Mutating a minibinder against a tail fiber assembly protein

The target is a tail fiber assembly protein from Enterobacterales.

Target sequence: MNDVYAVVDNNVVINVIIWDGISEWKPEAGNLVPLNGDAGIGWSYSDGVFTAPPPPERSHNALVAEAELQKSALLTVANNAIAPLQDAVDLEMATDDEQTLLLAWKKYRVLLNRVDTSAAPEIEWPTQPGERAS

Starting binder sequence: PFVRELRFRRQTPRARRLARMLARALMRLHRAERDGDDDGAERLRAFIPPLMRFLYINFGIYVRPLHQ

Predicted structure:
Amino acid sequence: MNDVYAVVDNNVVINVIIWDGISEWKPEAGNLVPLNGDAGIGWSYSDGVFTAPPPPERSHNALVAEAELQKSALLTVANNAIAPLQDAVDLEMATDDEQTLLLAWKKYRVLLNRVDTSAAPEIEWPTQPGERAS
Amino acid sequence: PFVRELRFRRQTPRARRLARMLARALMRLHRAERDGDDDGAERLRAFIPPLMRFLYINFGIYVRPLHQ
Repeated sequence: MNDVYAVVDNNVVINVIIWDGISEWKPEAGNLVPLNGDAGIGWSYSDGVFTAPPPPERSHNALVAEAELQKSALLTVANNAIAPLQDAVDLEMATDDEQTLLLAWKKYRVLLNRVDTSAAPEIEWPTQPGERAS
Repeated sequence: PFVRELRFRRQTPRARRLARMLARALMRLHRAERDGDDDGAERLRAFIPPLMRFLYINFGIYVRPLHQ
């Protein structure tokens, strides 16, 4: 016996209604599906199965915001690593190792700036200098 | 016709569970009234409005009539 129905349009739940199954009524859009378990507006429906969307706060916008914070933090690390190495080069005081490390950090920063955070959560982060290469 | 929209200000698993409880209570009242169960209907009429007020305030759950 069903008291609650989902209205499904284009495989998405667009409304949830209480209906006795007897009264003459049809939704303006979509088709009625009995809702026997946990589901709600915004869920997907296909082949008899309701699928939860990602949590609203943890949806695409939340994942992008987390990625933007990570990118900003890594840029700060890179800038702090580069600044003294660049000073050494500018003063003609850099060792060969410092010149090599500066180049590696600058390459890392270039790749990091190119990271597209809107592609979250599928982001390939560049490897920092001194980390083990995978 | 007995048709109501079940709505949420914020959708959480707990709110959805409580909303289903409310839906069942509303349907029980509808059936009690239809079947002439006056004592059952009276108890539900006393129970449902405070329940609806509590769910609206604390969980953002509400029910709207579906009217043209």

All structures here, and all effects on binding, are computed rather than measured.

Let's talk about P1E with R31K. The pair is predicted to hurt binding badly. In the starting binder, P1 rests against target S23, and R31, on the first helix, forms a salt bridge with target D3. The candidate has no reliable bound structure, so its contacts cannot explain the loss. The starting design remains the running best.

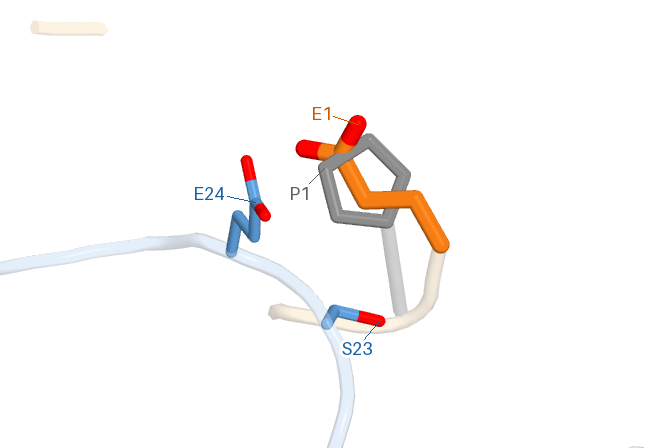
P1E beside target S23 and E24, with the old side chain gray, the new one orange and target residues blue. Throughout, dashed lines are the polar contacts of just the one model drawn; the text goes by what most predictions agree on, which may be fewer bonds.

With L6Y and M27Y introduced, predicted affinity falls sharply. L6, on the binder's first strand, pairs its backbone with target V16 and touches V16 and I18, while the helix's M27 lies against target D3, W19 and D20. The tyrosines may be too bulky, though no trustworthy pose shows this.

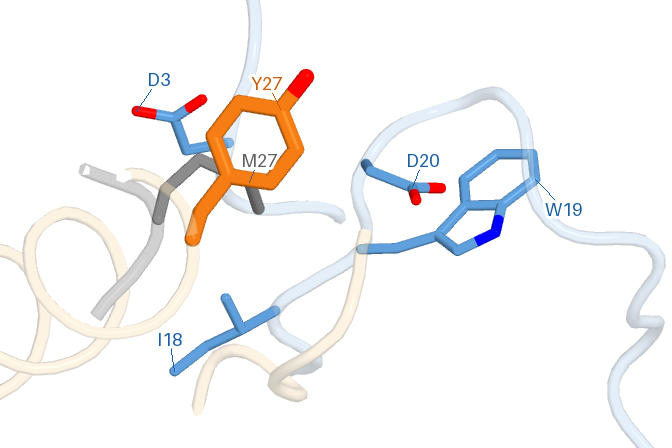
M27Y overlaid on the earlier pose, near target D3, I18, W19 and D20.

R24Q and M27G modify the binder's first helix, and its predicted affinity drops steeply. R24 only grazes target D3, whereas glycine removes the whole side chain that meets target D3, W19 and D20. That seems the likelier cost, but the complex is too uncertain to tell.

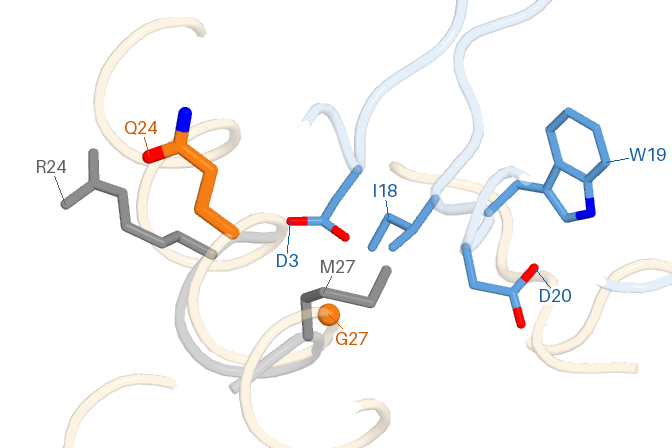
M27G and R24Q near target D3, I18, W19 and D20.

The P1A and A23I candidate is expected to bind worse. A1 only brushes target S23 and E24. On the helix, I23 keeps alanine's contact with target I18 and adds V4, but binder L6 loses target I18 and binder R16 loses target A39. The larger side chain may push its neighbors out of place.

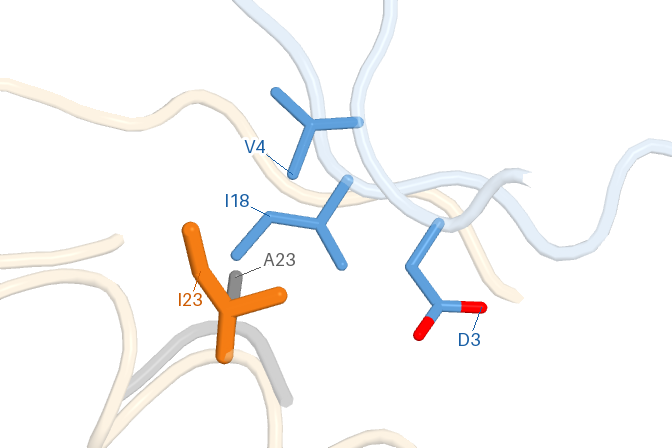
A23I beside target D3, V4 and I18.

Consider F2V with L26T. Together they hurt predicted binding severely, leaving no dependable pose. The strand's F2 makes a backbone hydrogen bond to target S23, and the helix's L26 skims target I18. Both mutations shrink hydrophobic side chains, which could loosen packing around the interface.

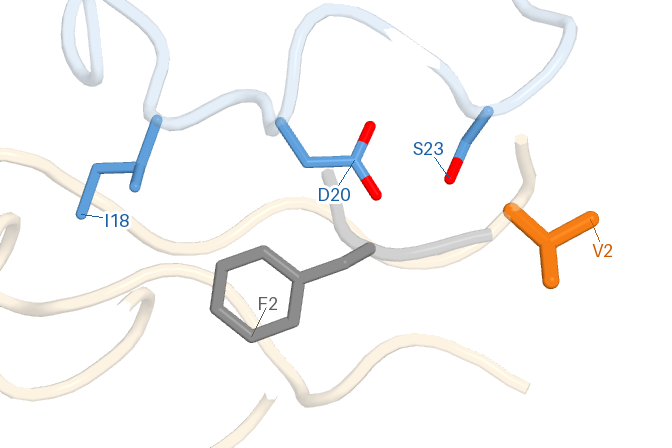
F2V overlaid on the earlier pose, near target I18, D20 and S23.

With R4W and R31H introduced, predicted affinity rises. On the strand, W4 keeps arginine's backbone hydrogen bond and packing with target I18. H31 gives up the salt bridge to target D3 and finds no stable partner, so that bridge appears dispensable. Binder F2 now lies against target I18, W19 and D20, although binder L6 loses I18. Tryptophan may suit this hydrophobic patch better than arginine, but neither mutation is tested alone. Both carry forward into the new running best.

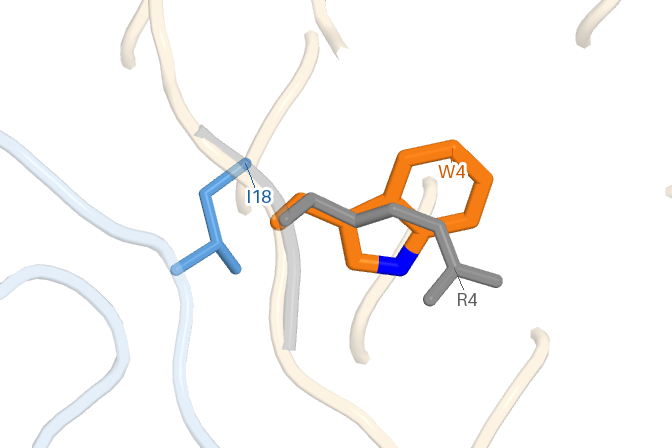
R4W beside target I18.

Through R16H and R24E the binder's helix is altered, and its modelled affinity falls. R16 touches target D38, A39 and W43 and forms a salt bridge with D38. Histidine still meets D38 and A39 but loses the bridge and W43, perhaps because it is shorter. E24 still grazes target D3, now placing like charges close together.

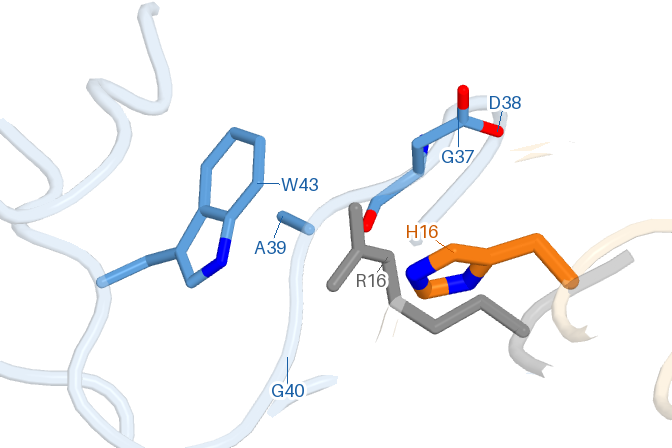
R16H near target D38, A39 and W43.

The R16A and A23D candidate is predicted to bind far worse, and cannot be placed reliably. Alanine is probably too short to cover target D38, A39 and W43, while aspartate puts a charge where binder A23 meets the target's hydrophobic I18.

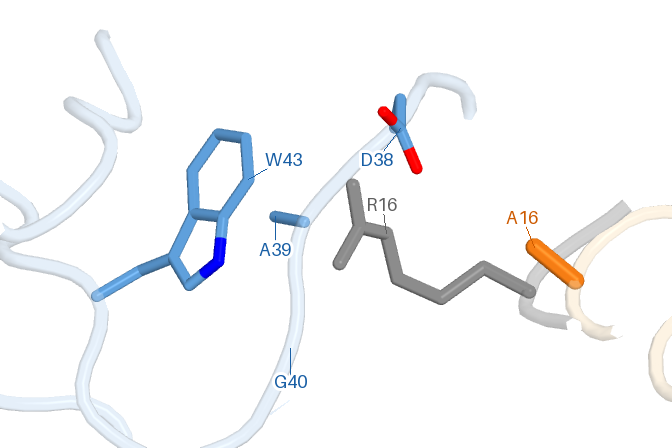
R16A overlaid on the earlier pose, near target D38, A39, G40 and W43.

Let's turn to R20E with Q68K. They do heavy damage to predicted binding. In the running best, the helix's R20 touches target V4 and hydrogen bonds to the backbone of target L35 and G37. The binder's terminal Q68 touches target W25 and bonds to the backbone of target K26. Neither replacement holds a contact, and binder R16 loses its salt bridge. Glutamate cannot donate hydrogen bonds as arginine does, and the nearby target D38 may repel it.

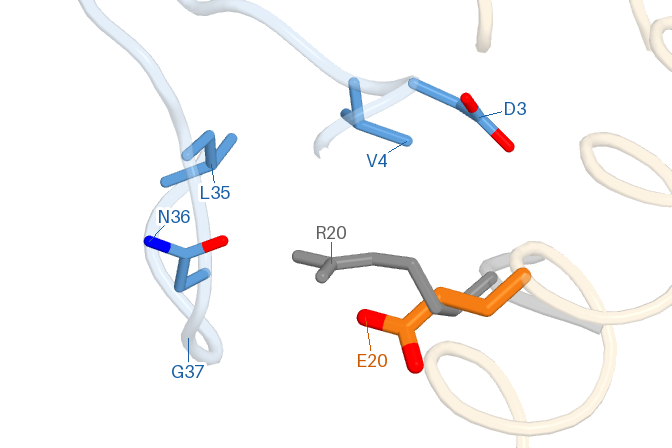
R20E near target D3, V4, L35, N36 and G37.

With A23Q and L66F in place, computed affinity plunges and no convincing pose emerges. Binder A23 sits against target I18, and L66, on the second strand, against target W25. Every larger residue tried at position 23 has accompanied a loss, suggesting limited room, though each came with another mutation.

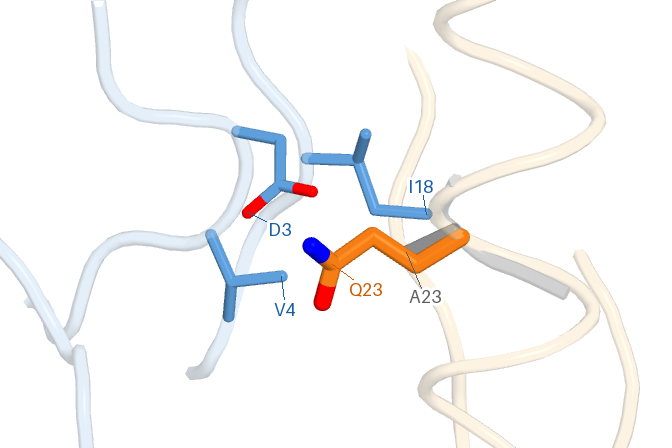
A23Q overlaid on the earlier pose, near target D3, V4 and I18.

P1I and L66F modify the two ends of the binder, and its predicted affinity declines. P1 only brushes target S23 and E24, whereas I1 reaches target W25, which F66 also touches, as leucine did. These contacts do not explain the decline.

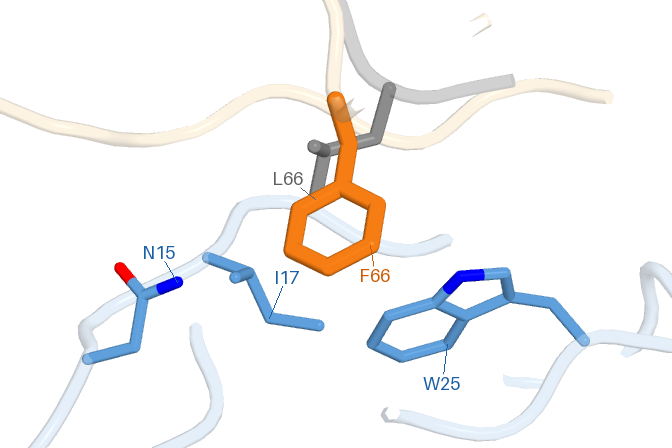
L66F near target N15, I17 and W25.

The P1H and L6Y candidate is expected to bind much worse, with no reliable bound structure. Binder P1 has little contact to lose, but L6 sits directly against target V16. Both candidates carrying L6Y have fared badly, hinting that tyrosine fits poorly there.

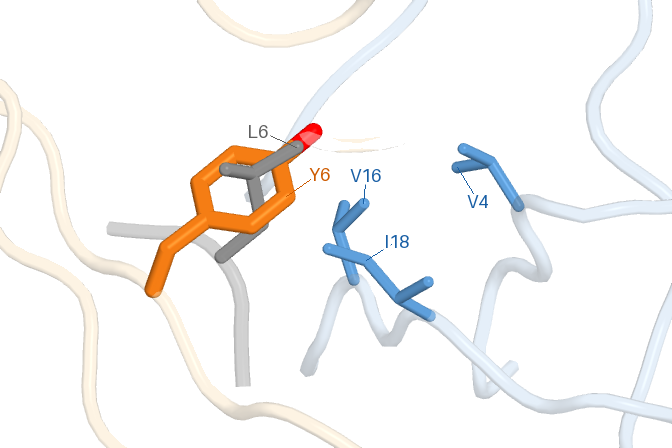
L6Y overlaid on the earlier pose, near target V4, V16 and I18.

Now take L6G with R7T. Predicted binding suffers greatly, and the pose becomes uncertain. Glycine removes the side chain that meets target V16 and may make the binder's strand too flexible to pair well. Threonine may be too short to keep R7's hydrogen bond to target N15.

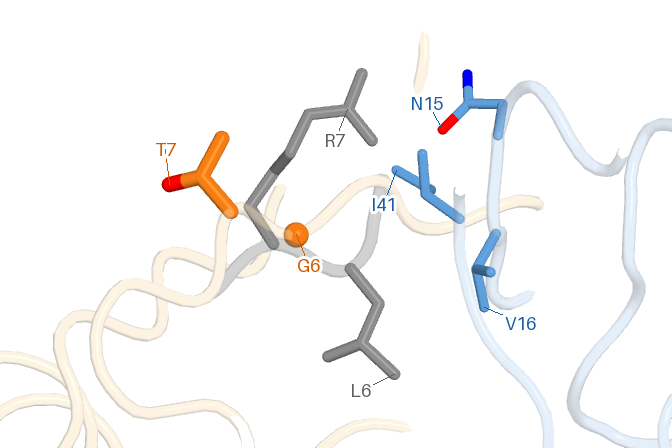
L6G and R7T overlaid on the earlier pose, near target N15, V16 and I41.

With R16F and M27N introduced, predicted affinity rises sharply. F16 gives up the salt bridge but, unlike histidine, still covers target D38, A39 and W43, suggesting that reaching W43 matters more than charge. N27 keeps methionine's contact with target D20 and turns simple packing against target D3 into a hydrogen bond. Binder F2 also shifts from target I18, W19 and D20 to S23 and W25, and binder V3 gains target I17. The credit cannot be divided between the mutations, and both join R4W and R31H in the running best.

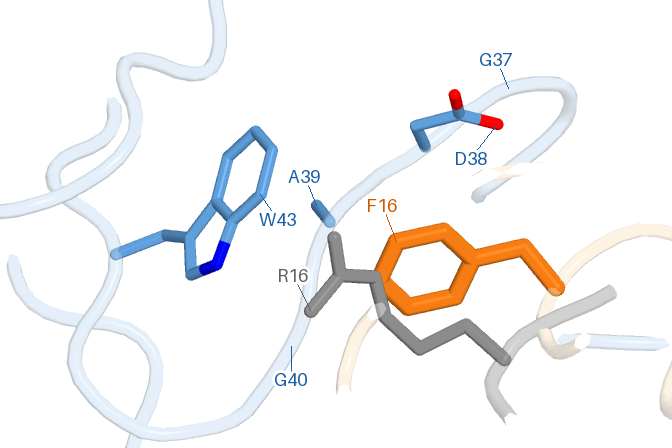
R16F near target D38, A39 and W43.

Through V3F and R7V the binder's first strand is changed, and modelled affinity drops a long way. V3 nestles against target I17, W19 and W25. Phenylalanine trades I17 for S23, and binder F2 loses target S23 and W25, possibly through crowding. V7 loses arginine's hydrogen bond to target N15 and its contact with target I41.

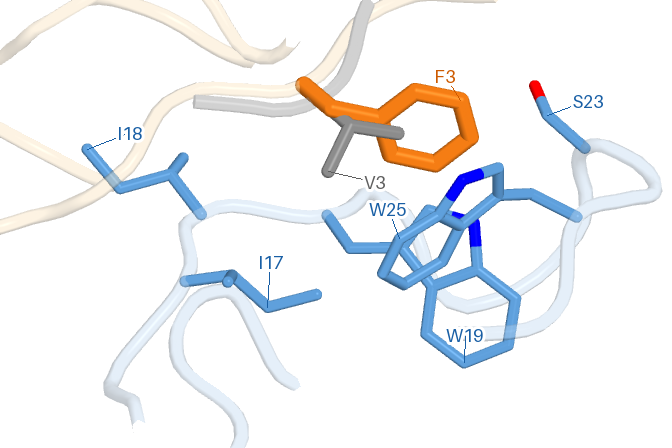
V3F near target I17, W19, S23 and W25.

The Q11E and N27D candidate is predicted to bind far more weakly. In the binder's loop, E11 still touches target G40 but loses glutamine's hydrogen bonds to target W43 and the I41 backbone. D27 leaves target D3 and D20 for M1 and N2, and binder F16 loses target W43. Both mutations replace an amide with an acid, so lost hydrogen bond donors and repulsion from the acidic surface are plausible causes.

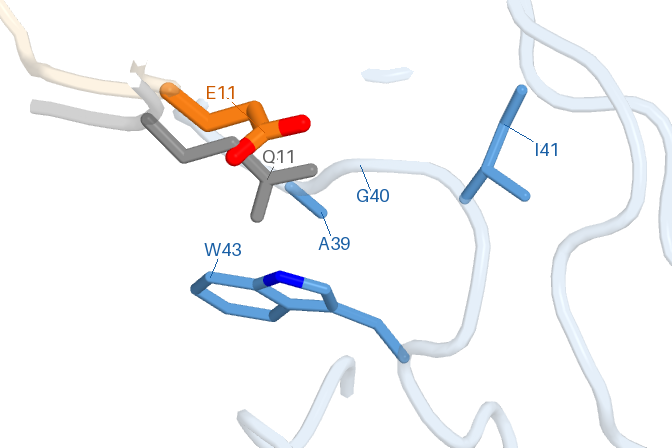
Q11E near target A39, G40, I41 and W43.

Let's look at E5K with R24M. The pair is predicted to weaken binding greatly. The strand's E5 hydrogen bonds to target N15, while the helix's R24 makes only glancing contact with target D3. Losing that bond could matter, but without a credible pose the cause stays open.

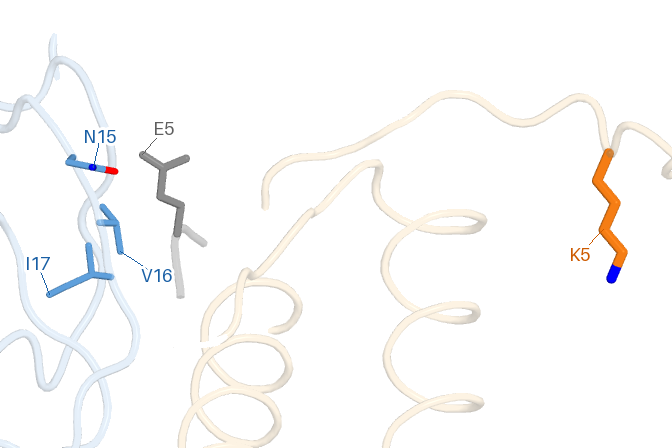
E5K overlaid on the earlier pose, near target N15, V16 and I17.

The best design overall carries R4W, R16F, M27N and R31H. Its interface is modelled with confidence, and it is predicted to bind far better than the starting design.

Final binder sequence: PFVWELRFRRQTPRAFRLARMLARALNRLHHAERDGDDDGAERLRAFIPPLMRFLYINFGIYVRPLHQ

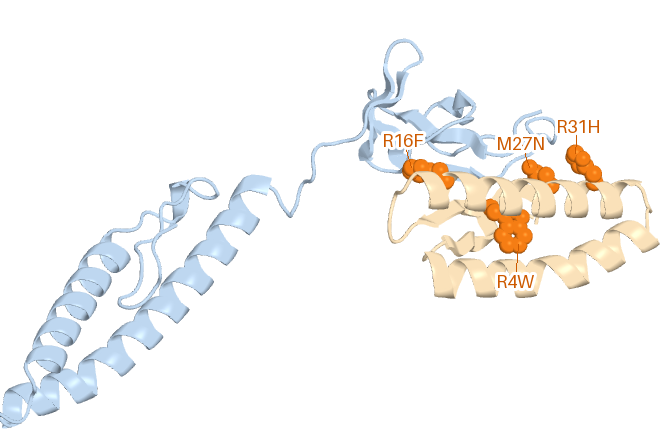
The whole final complex, with the target pale blue, the binder pale orange and side chains that differ from the start as orange spheres.

Against this target, the predictions favor a binder strand whose positions 4 and 6 pair backbones with target I18 and V16. Hydrophobic side chains surround that pairing: tryptophan at 4, leucine at 6 and a compact valine at 3, which joins binder F2 and L66 around target W25. Binder E5 and R7 add hydrogen bonds to target N15, and the loop's Q11 bonds to target I41 and W43.

On the binder's helix, they favor phenylalanine at 16 to reach target W43, arginine at 20 to bond to the backbone of target G37, a small alanine at 23 against target I18, and a neutral asparagine at 27 beside target D3 and D20. Binder H30 and H31 end up hydrogen bonding to target S23 and D20, respectively.

Because the mutations came in pairs, each single-position preference is an inference. With that caution, the predictions argue against acids at binder positions 11, 20, 23 and 27, extra bulk at 3 and 23, tyrosine or glycine at 6 and 27, and short side chains at 7 and 16.